This minibinder is designed against an antibiotic biosynthesis monooxygenase from the Terrabacteria group. All the structures here, and every gain or loss in binding, are computer predictions that no experiment has checked.

Target: MFVHMSIHHPKPGKSEDLIASMHRFGSALEGAAGLREVHTLKDSRTGKLIGLAIWESEEAFRAGVSAARSAVENDPLEDWEEASEGFWLSKV
Starting binder: GNAKLDLSKNAIIVSRGGKPVYIAPLENADELAKKYPIVIHMAGKRYYVLIIDEDGNKREYTRSSEEGFRKFLLEKLGDEELVDKIIDKLKSMQ

Modelled complex:
Amino acid sequence: MFVHMSIHHPKPGKSEDLIASMHRFGSALEGAAGLREVHTLKDSRTGKLIGLAIWESEEAFRAGVSAARSAVENDPLEDWEEASEGFWLSKV
Amino acid sequence: GNAKLDLSKNAIIVSRGGKPVYIAPLENADELAKKYPIVIHMAGKRYYVLIIDEDGNKREYTRSSEEGFRKFLLEKLGDEELVDKIIDKLKSMQ
């Protein structure tokens, strides 16, 4: 099992635009070989947004993620988020 | 060192510690990540950083402004002159 987790820091007033972008990315991932689950989550206390994708393997993630990038390639993310962090996680 | 950036897809390799700092175009980030602990690229108005620790663990970062990117690099590298050189190089390749 491999998990890719991203933390996104929306700009003031831009959370809805950023959520919509994350939903487009997640929808484009659905049906990818080896994808188990994909979710967009919100930390209700801080407003940070979390992208969570659970894969059968890291290889499946590497193979499947490029198709979803097309779904958001023209999104002006620099207008909607200040920063993000991505985590490459293995099950322990 | 000299770098050739494809502003849409290439990355700058930066290392710290006892190793020389290189700014070079990146074609195969995974292969280059085996040799260098920090990979930097710029696409559009966003700055992307991939950091690979000594155990091979990966962390991705993005910053949506030069100010945010400069602050991030200073925190990671602790060398203002090096940070200035990296940013000047990226700007010269836009």
């Amino acid at each position: 099992m491999f998990v890719h987790m991203s933390i996104h820091h929306p700009k003031p007033g831009k959370s809805e635009d950023l959520i919509a972008s994350m939903h487009r990315f997640g929808s484009a991932l659905e049906g990818a070989a080896g994808l188990r689950e994909v979710h967009t989550l919100k930390d209700s206390r801080t407003g940070k947004l979390i992208g969570l994708a659970i894969w059968e393997s890291e290889e499946a993630f590497r193979a499947g993620v490029s198709a979803a990038r097309s779904a958001v390639e023209n999104d002006p993310l620099e207008d909607w988020e200040e920063a993000s962090e991505g985590f490459w996680l293995s099950k322990v | 060192g000299n770098a050739k950036l494809d502003l849409s897809k290439n990355a700058i390799i930066v290392s710290r510690g006892g190793k020389p700092v290189y700014i070079a175009p990146l074609e195969n980030a995974d292969e280059l990540a085996k040799k260098y602990p920090i990979v930097i690229h710029m696409a559009g108005k966003r700055y992307y950083v991939l950091i690979i620790d000594e155990d091979g663990n990966k962390r991705e970062y993005t910053r949506s402004s030069e100010e945010g990117f400069r602050k991030f690099l200073l925190e990671k590298l602790g060398d203002e002159e090096l940070v200035d050189k990296i940013i000047d190089k990226l700007k010269s390749m836009q």

The binder's strand 5 (K58 to R63) lies along the target's strand E82 to W88, and the two share backbone H-bonds. Nearby stand the target's helix residues E58, R62, L77 and E78, and its loop residues E73 and E81. Much of this surface is acidic. Each mutant is built from the best design so far, and replaces it only if it is predicted to bind better.

### Mutant 1: T62V

Binder T62 sits mid-strand. Its backbone pairs with target S84, and its side chain H-bonds to that serine's backbone and side chain. Does T62V compromise binding relative to the best design so far?

Prediction: Yes, it compromises it, and T62 stays. V62 keeps only the backbone pairing, and nearby E60 loses its contacts with target W88. The likely reason is that valine's nonpolar side chain cannot H-bond.

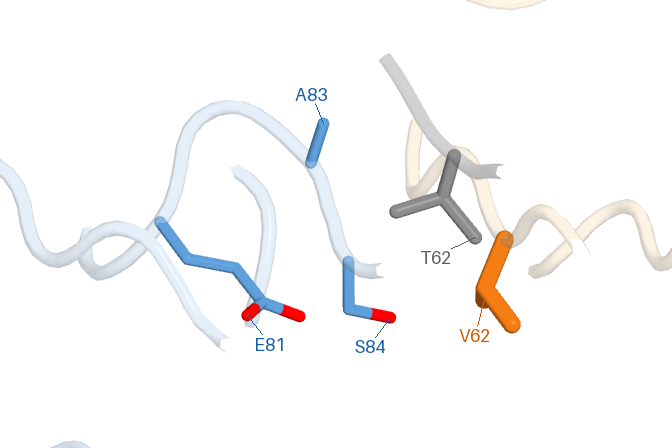
T62V with target residues E81, A83 and S84; the old side chain is gray, the new one orange and the target blue. Here and below, any dashes link polar atoms that lie close in one sampled model; the text counts only contacts that most of the models share.

### Mutant 2: R46W, K58L, T62I

Binder R46, on strand 4, lies against target L77 and E78 and forms a salt bridge with E81. K58 rests on W88, close to the like-charged R62. T62 H-bonds with S84. Does changing all three leave binding unchanged?

Prediction: No, binding goes down, by a wide margin, and the swaps are dropped. The model finds no reliable placement for this mutant, so there are no new contacts to read. Three polar side chains turn hydrophobic beside an acidic surface, which may be the trouble, but the blame can't be divided.

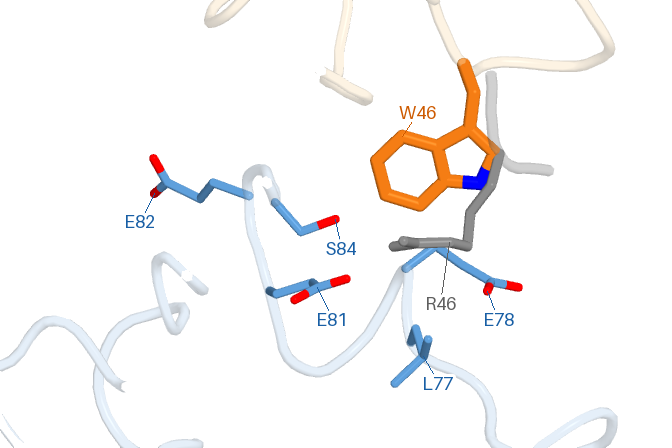
R46W with target residues L77, E78, E81, E82 and S84.

### Mutant 3: R46M

This swap tests R46 alone, with its salt bridge to target E81 and its contacts with L77 and E78. Does the R46M mutant bind the target more tightly than the best design so far does?

Prediction: No, less tightly, so R46 stays. The binder settles differently: M46 touches E73, D75 and L77, while T62 loses its backbone pairing with S84. Methionine has no charge to offer E81, which probably matters here.

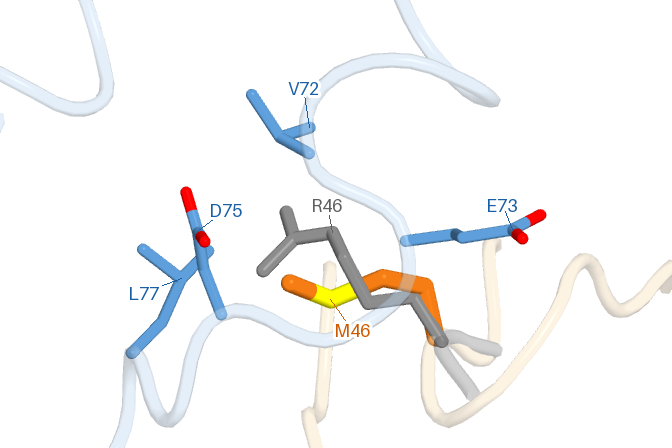
R46M with target residues V72, E73, D75 and L77, the old binder laid onto the new pose.

### Mutant 4: K58A, E60I, S64Q

K58 rests on target W88. E60 H-bonds to H4 and W88 through its side chain and to G86 through its backbone. S64, just past the strand, H-bonds to the backbones of E81 and E82. Would these three swaps improve our hit against the target?

Prediction: No, a large setback, and none is kept. Again the model has no trustworthy pose. Isoleucine cannot replace the H-bonds of E60's side chain, a plausible part of the loss, but the three swaps can't be separated.

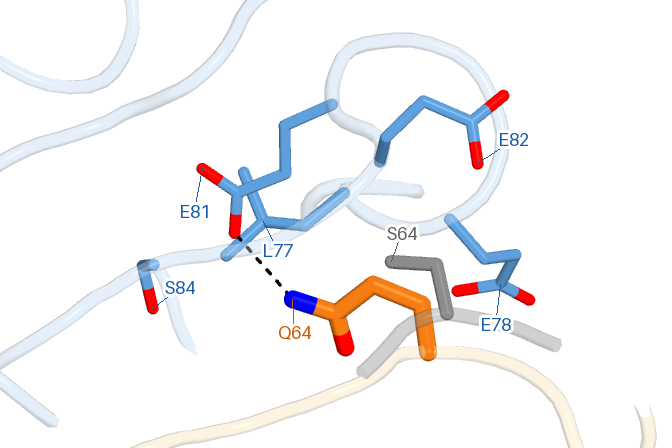
S64Q with target residues L77, E78, E81, E82 and S84.

### Mutant 5: I23Y

I23 is on the binder's strand 2 and has no steady contact with the target. Can you please tell me, is the I23Y mutant better, worse, or the same as the best design so far for binding the target?

Prediction: Better, and Y23 is carried forward. The new tyrosine doesn't touch the target steadily either, so the contacts don't explain the gain.

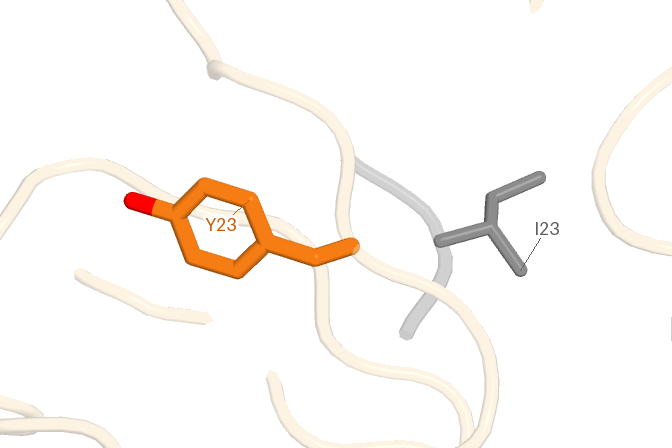
I23Y, with no target residue close enough to be drawn.

### Mutant 6: R46Q, K58E, E60D

R46 bridges to target E81, K58 rests on W88 near R62, and E60 H-bonds to H4 and W88. With these three swaps in place, would the binder hold onto the target more firmly?

Prediction: No, far less firmly, and the swaps are dropped. Binder E58 does gain a salt bridge with target R62, but it also sits near the target's own E58, a like charge. Q46 H-bonds to the backbones of V72, E73 and D75, D60 keeps its H-bonds, and R63 loses its salt bridge with E85. Removing positive charge from an acidic site probably hurts.

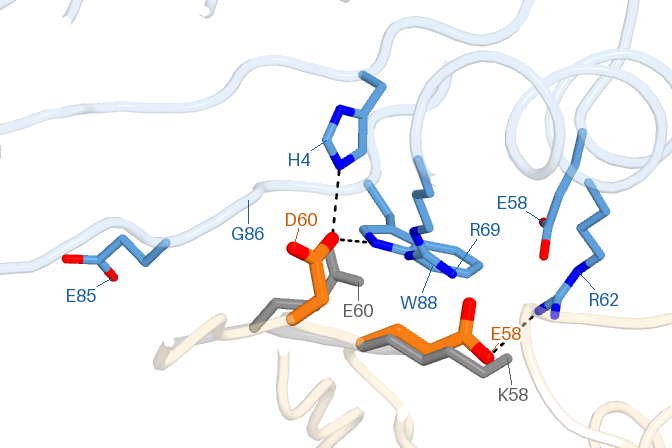
E60D and K58E with target residues H4, E58, R62, R69, E85, G86 and W88.

### Mutant 7: T62I, R63Y, S64T

T62 H-bonds with target S84, R63 touches A83 and bridges to E85, and S64 H-bonds to the backbones of E81 and E82. Do these swaps compromise binding relative to the best design so far?

Prediction: Yes, severely, and the old residues return. I62 keeps only its backbone pairing, and Y63 still touches A83 but has no bridge to E85. T64 retains its H-bonds to E81 and E82. Lost polar contacts at 62 and 63 are the likelier cause, though the trio was tested together.

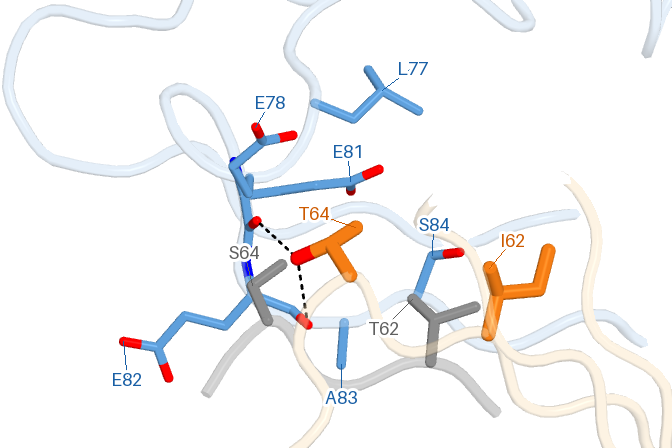
S64T and T62I with target residues L77, E78, E81, E82, A83 and S84.

### Mutant 8: E60I, R63N, S64R

E60 H-bonds to target H4 and W88, R63 bridges to E85, and S64 H-bonds to E81 and E82. Does this trio leave binding unchanged?

Prediction: No, binding goes down, and by a lot, so the trio is rejected. No dependable pose emerges. I60 and N63 both give up a charge that had a partner, which may contribute; the added arginine at 64 evidently doesn't make up for it.

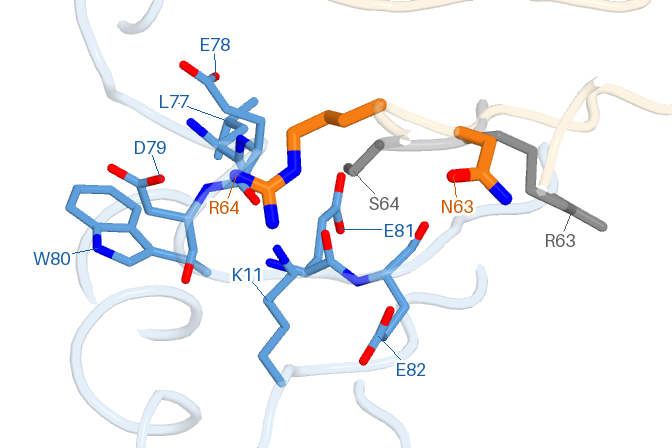
S64R and R63N with target residues K11, L77, E78, D79, W80, E81 and E82, the mutant laid onto the earlier design's pose.

### Mutant 9: I13L, K19N, D30E

I13 (strand 1), K19 (a loop) and D30 (helix 1) all lack steady contact with the target. Does the mutant carrying these swaps bind the target more tightly than the best design so far does?

Prediction: Yes, more tightly, and all three are carried forward. E30 now forms a salt bridge with target R62, a match of opposite charges that may help. L13 and N19 still touch nothing steadily, and their share is unknown.

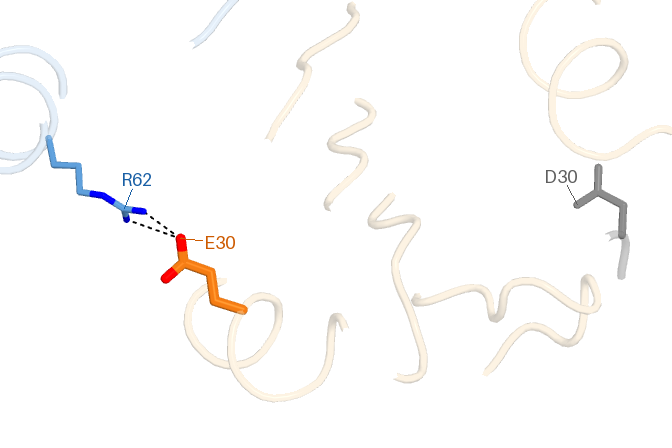
D30E with target residue R62, the old binder laid onto the new pose.

### Mutant 10: E30D, E60N, R63H

E30 bridges to target R62, E60 H-bonds to H4 and W88, and R63 bridges to E85. Would these swaps improve our hit against the target?

Prediction: No, a setback, and the swaps are dropped. D30 still bridges to R62, so that contact survives the shorter acid. N60 keeps only its backbone H-bond with G86, and H63 has just a marginal contact with E82 and A83. The lost polar partners at 60 and 63 probably count, in unknown proportion.

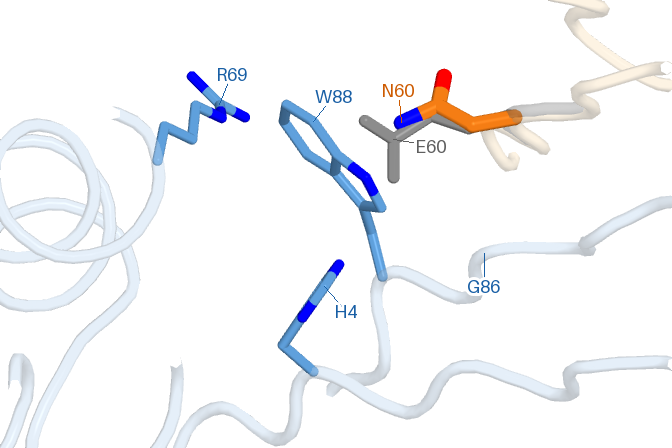
E60N with target residues H4, R69, G86 and W88.

### Mutant 11: S8D, P20S, L50F

S8 and P20 are in loops and L50 is on strand 4; none has steady contact with the target. Can you please tell me, is this mutant better, worse, or the same as the best design so far?

Prediction: Worse, so none is kept. Yet F50 now lies against target W88, and K58 gains a backbone H-bond with that tryptophan. The contacts don't explain the loss; an added aromatic contact is evidently no guarantee.

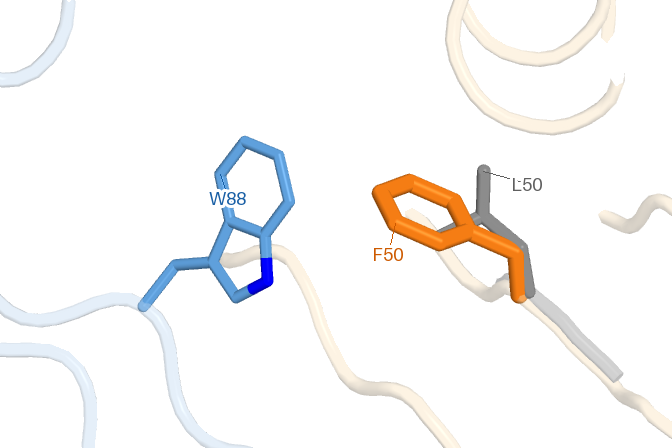
L50F with target residue W88.

### Mutant 12: R46H, R59K, T62S

R46 bridges to target E81, R59 rests on F87, and T62 H-bonds with S84. With these milder-looking swaps, would the binder hold onto the target more firmly?

Prediction: No, much less firmly, and the old residues return. K59 still touches F87 and adds a bridge to E85, and S62 keeps part of T62's H-bonding. H46, however, has no bridge to E81, and R63 loses its own to E85. Histidine is a weaker source of positive charge than arginine, a likely factor.

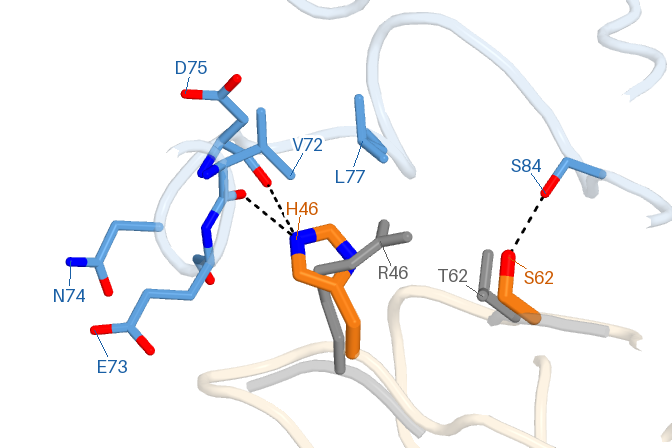
R46H and T62S with target residues V72, E73, N74, D75, L77 and S84, the old binder laid onto the new pose.

### Mutant 13: R46A, R59W, T62P

The same three positions change again: R46 at target E81, R59 on F87, and T62 paired with S84. Do these swaps compromise binding relative to the best design so far?

Prediction: Yes, badly, and they are discarded. The model can't place this mutant with any certainty. Proline has no backbone NH to give to strand pairing, and A46 has no charge for E81; either could contribute.

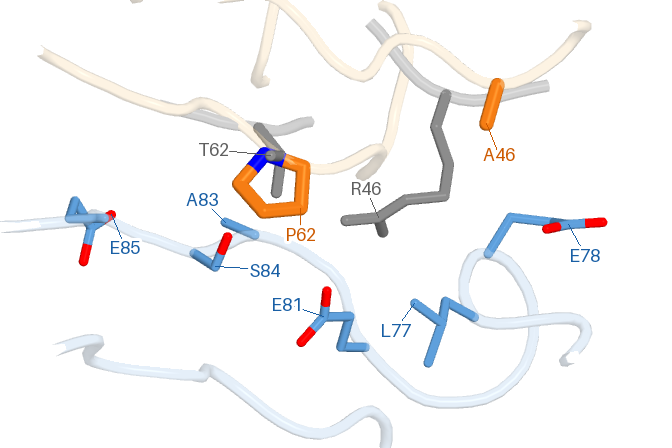
T62P and R46A with target residues L77, E78, E81, A83, S84 and E85, the mutant laid onto the earlier design's pose.

### Mutant 14: E60W, T62N, R63Y

E60 H-bonds to target H4 and W88, T62 to S84, and R63 bridges to E85. Does this trio leave binding unchanged?

Prediction: No, binding goes down sharply, and the trio is dropped. W60 still rests on G86 and W88 but lacks E60's side-chain H-bonds. N62 keeps some H-bonding to S84, while Y63 has no bridge to E85. Aromatic bulk seems a poor trade for charge here.

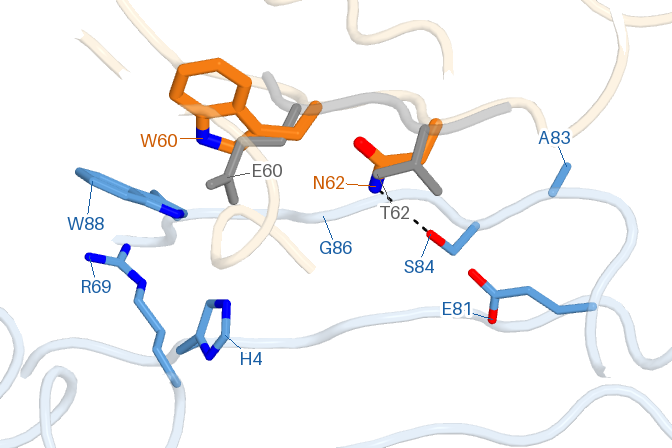
E60W and T62N with target residues H4, R69, E81, A83, S84, G86 and W88.

### Mutant 15: G1S, L7P, P20S

All three residues are in binder loops without steady target contact. Does the mutant bind the target more tightly than the best design so far does?

Prediction: Yes, more tightly, and all three are carried forward. None of the new residues touches the target steadily, so the contacts offer no reason. P20S also appears in mutant 11, which does worse, so its own effect is unclear.

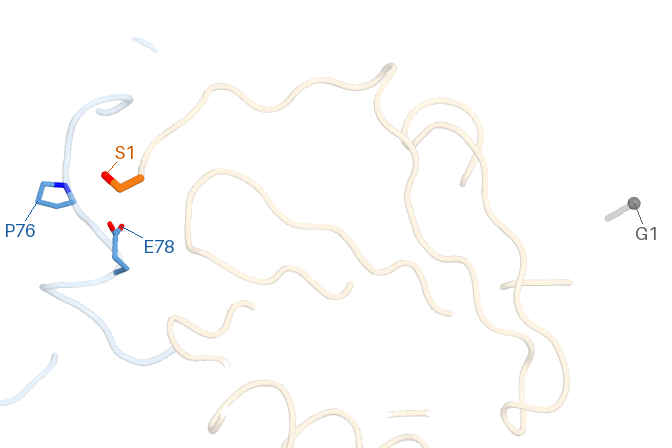
G1S with target residues P76 and E78, the old binder laid onto the new pose.

### Mutant 16: A3E

A3, in a loop near the binder's start, makes only marginal contact with target E73. Would this swap improve our hit against the target?

Prediction: No, a setback, so A3 stays. E3 has no steady contact at all. A new negative charge near acidic E73 is probably unwelcome.

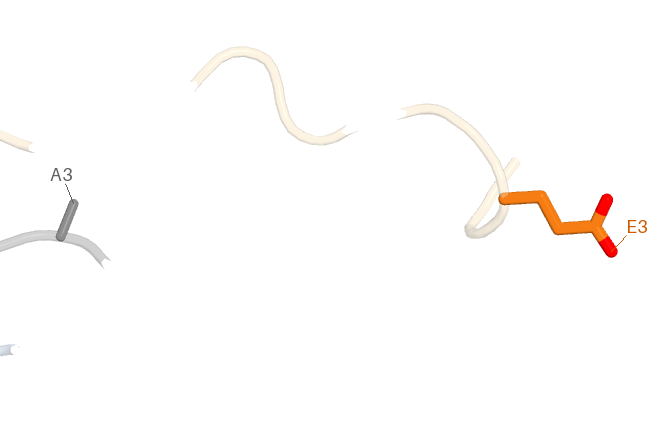
A3E, the old binder laid onto the new pose, with no target residue close enough to be drawn.

### Mutant 17: K4R, E30M, K58A

K4 grazes target E73. E30 bridges to R62. K58 now bridges to the target's E58 while resting on W88. Can you please tell me, is this mutant better, worse, or the same as the best design so far?

Prediction: Worse, and the swaps are dropped. A58 still touches W88, but both salt bridges are gone, since neither methionine nor alanine carries a charge. That probably explains much of the loss, without showing which bridge matters more.

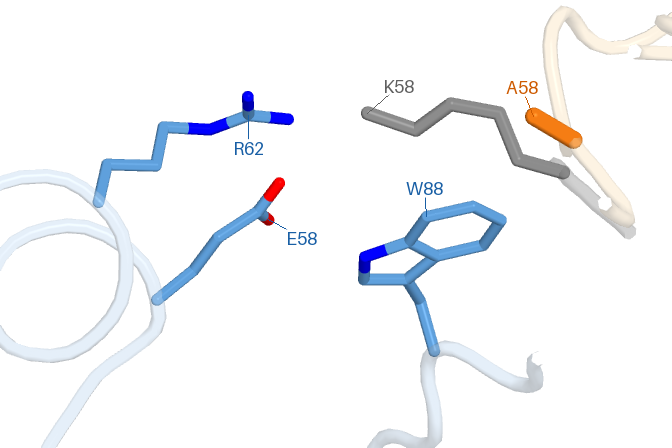
K58A with target residues E58, R62 and W88.

### Mutant 18: S1E, K45R, R46L

S1 has no steady contact, K45 lies against target E78, and R46 bridges to E81. With these swaps, would the binder hold onto the target more firmly?

Prediction: No, far less firmly, and the old residues stay. The binder shifts: R45 moves to E73 and N74, L46 touches V72, E73 and L77, and T62 loses every H-bond with S84. Leucine cannot bridge to E81, a likely part of the problem.

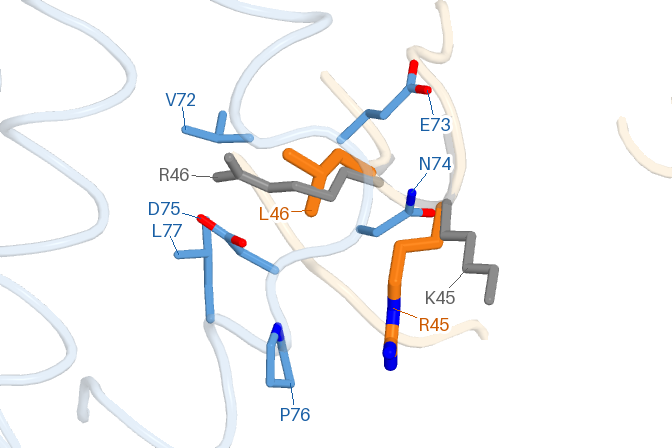
R46L and K45R with target residues V72, E73, N74, D75, P76 and L77, the old binder laid onto the new pose.

### The final design

The overall best is mutant 15, which carries I23Y, I13L, K19N, D30E, G1S, L7P and P20S. It is predicted to bind far better than the starting design.

Final binder: SNAKLDPSKNAILVSRGGNSVYYAPLENAEELAKKYPIVIHMAGKRYYVLIIDEDGNKREYTRSSEEGFRKFLLEKLGDEELVDKIIDKLKSMQ

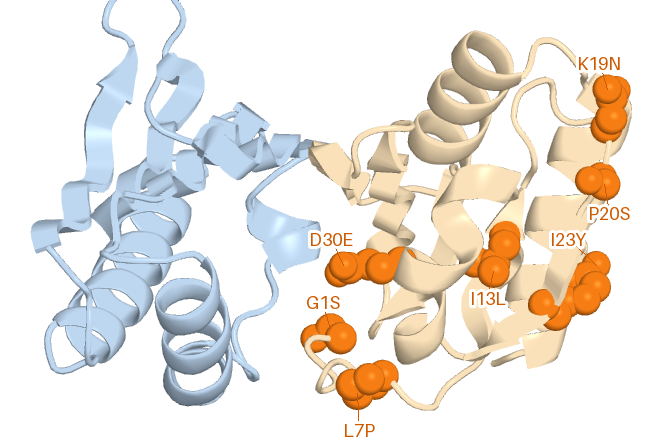
The whole final complex, target pale blue and binder pale orange, with the side chains that differ from the start as orange spheres.

### What this target wants from a binder

The predictions favor a binder strand that pairs with the target's S84 to G86 stretch and carries side chains that suit an acidic surface. At 46, arginine serves best: every replacement tried does worse, and methionine does so on its own. At 62, threonine's H-bonds to S84 are worth keeping, as valine alone shows.

The other lessons come from swaps made together, so they are less certain. They favor arginine at 63 to meet E85, glutamate at 60 near H4 and W88, lysine at 58 near the target's E58, and serine at 64 beside E81 and E82. An acid at 30 can meet R62, whether aspartate or glutamate.

What to avoid is trading these charged or H-bonding side chains for greasy or aromatic ones, or adding negative charge near E73. Away from the interface, some swaps are predicted to help for reasons the contacts don't reveal, so such positions are worth testing too.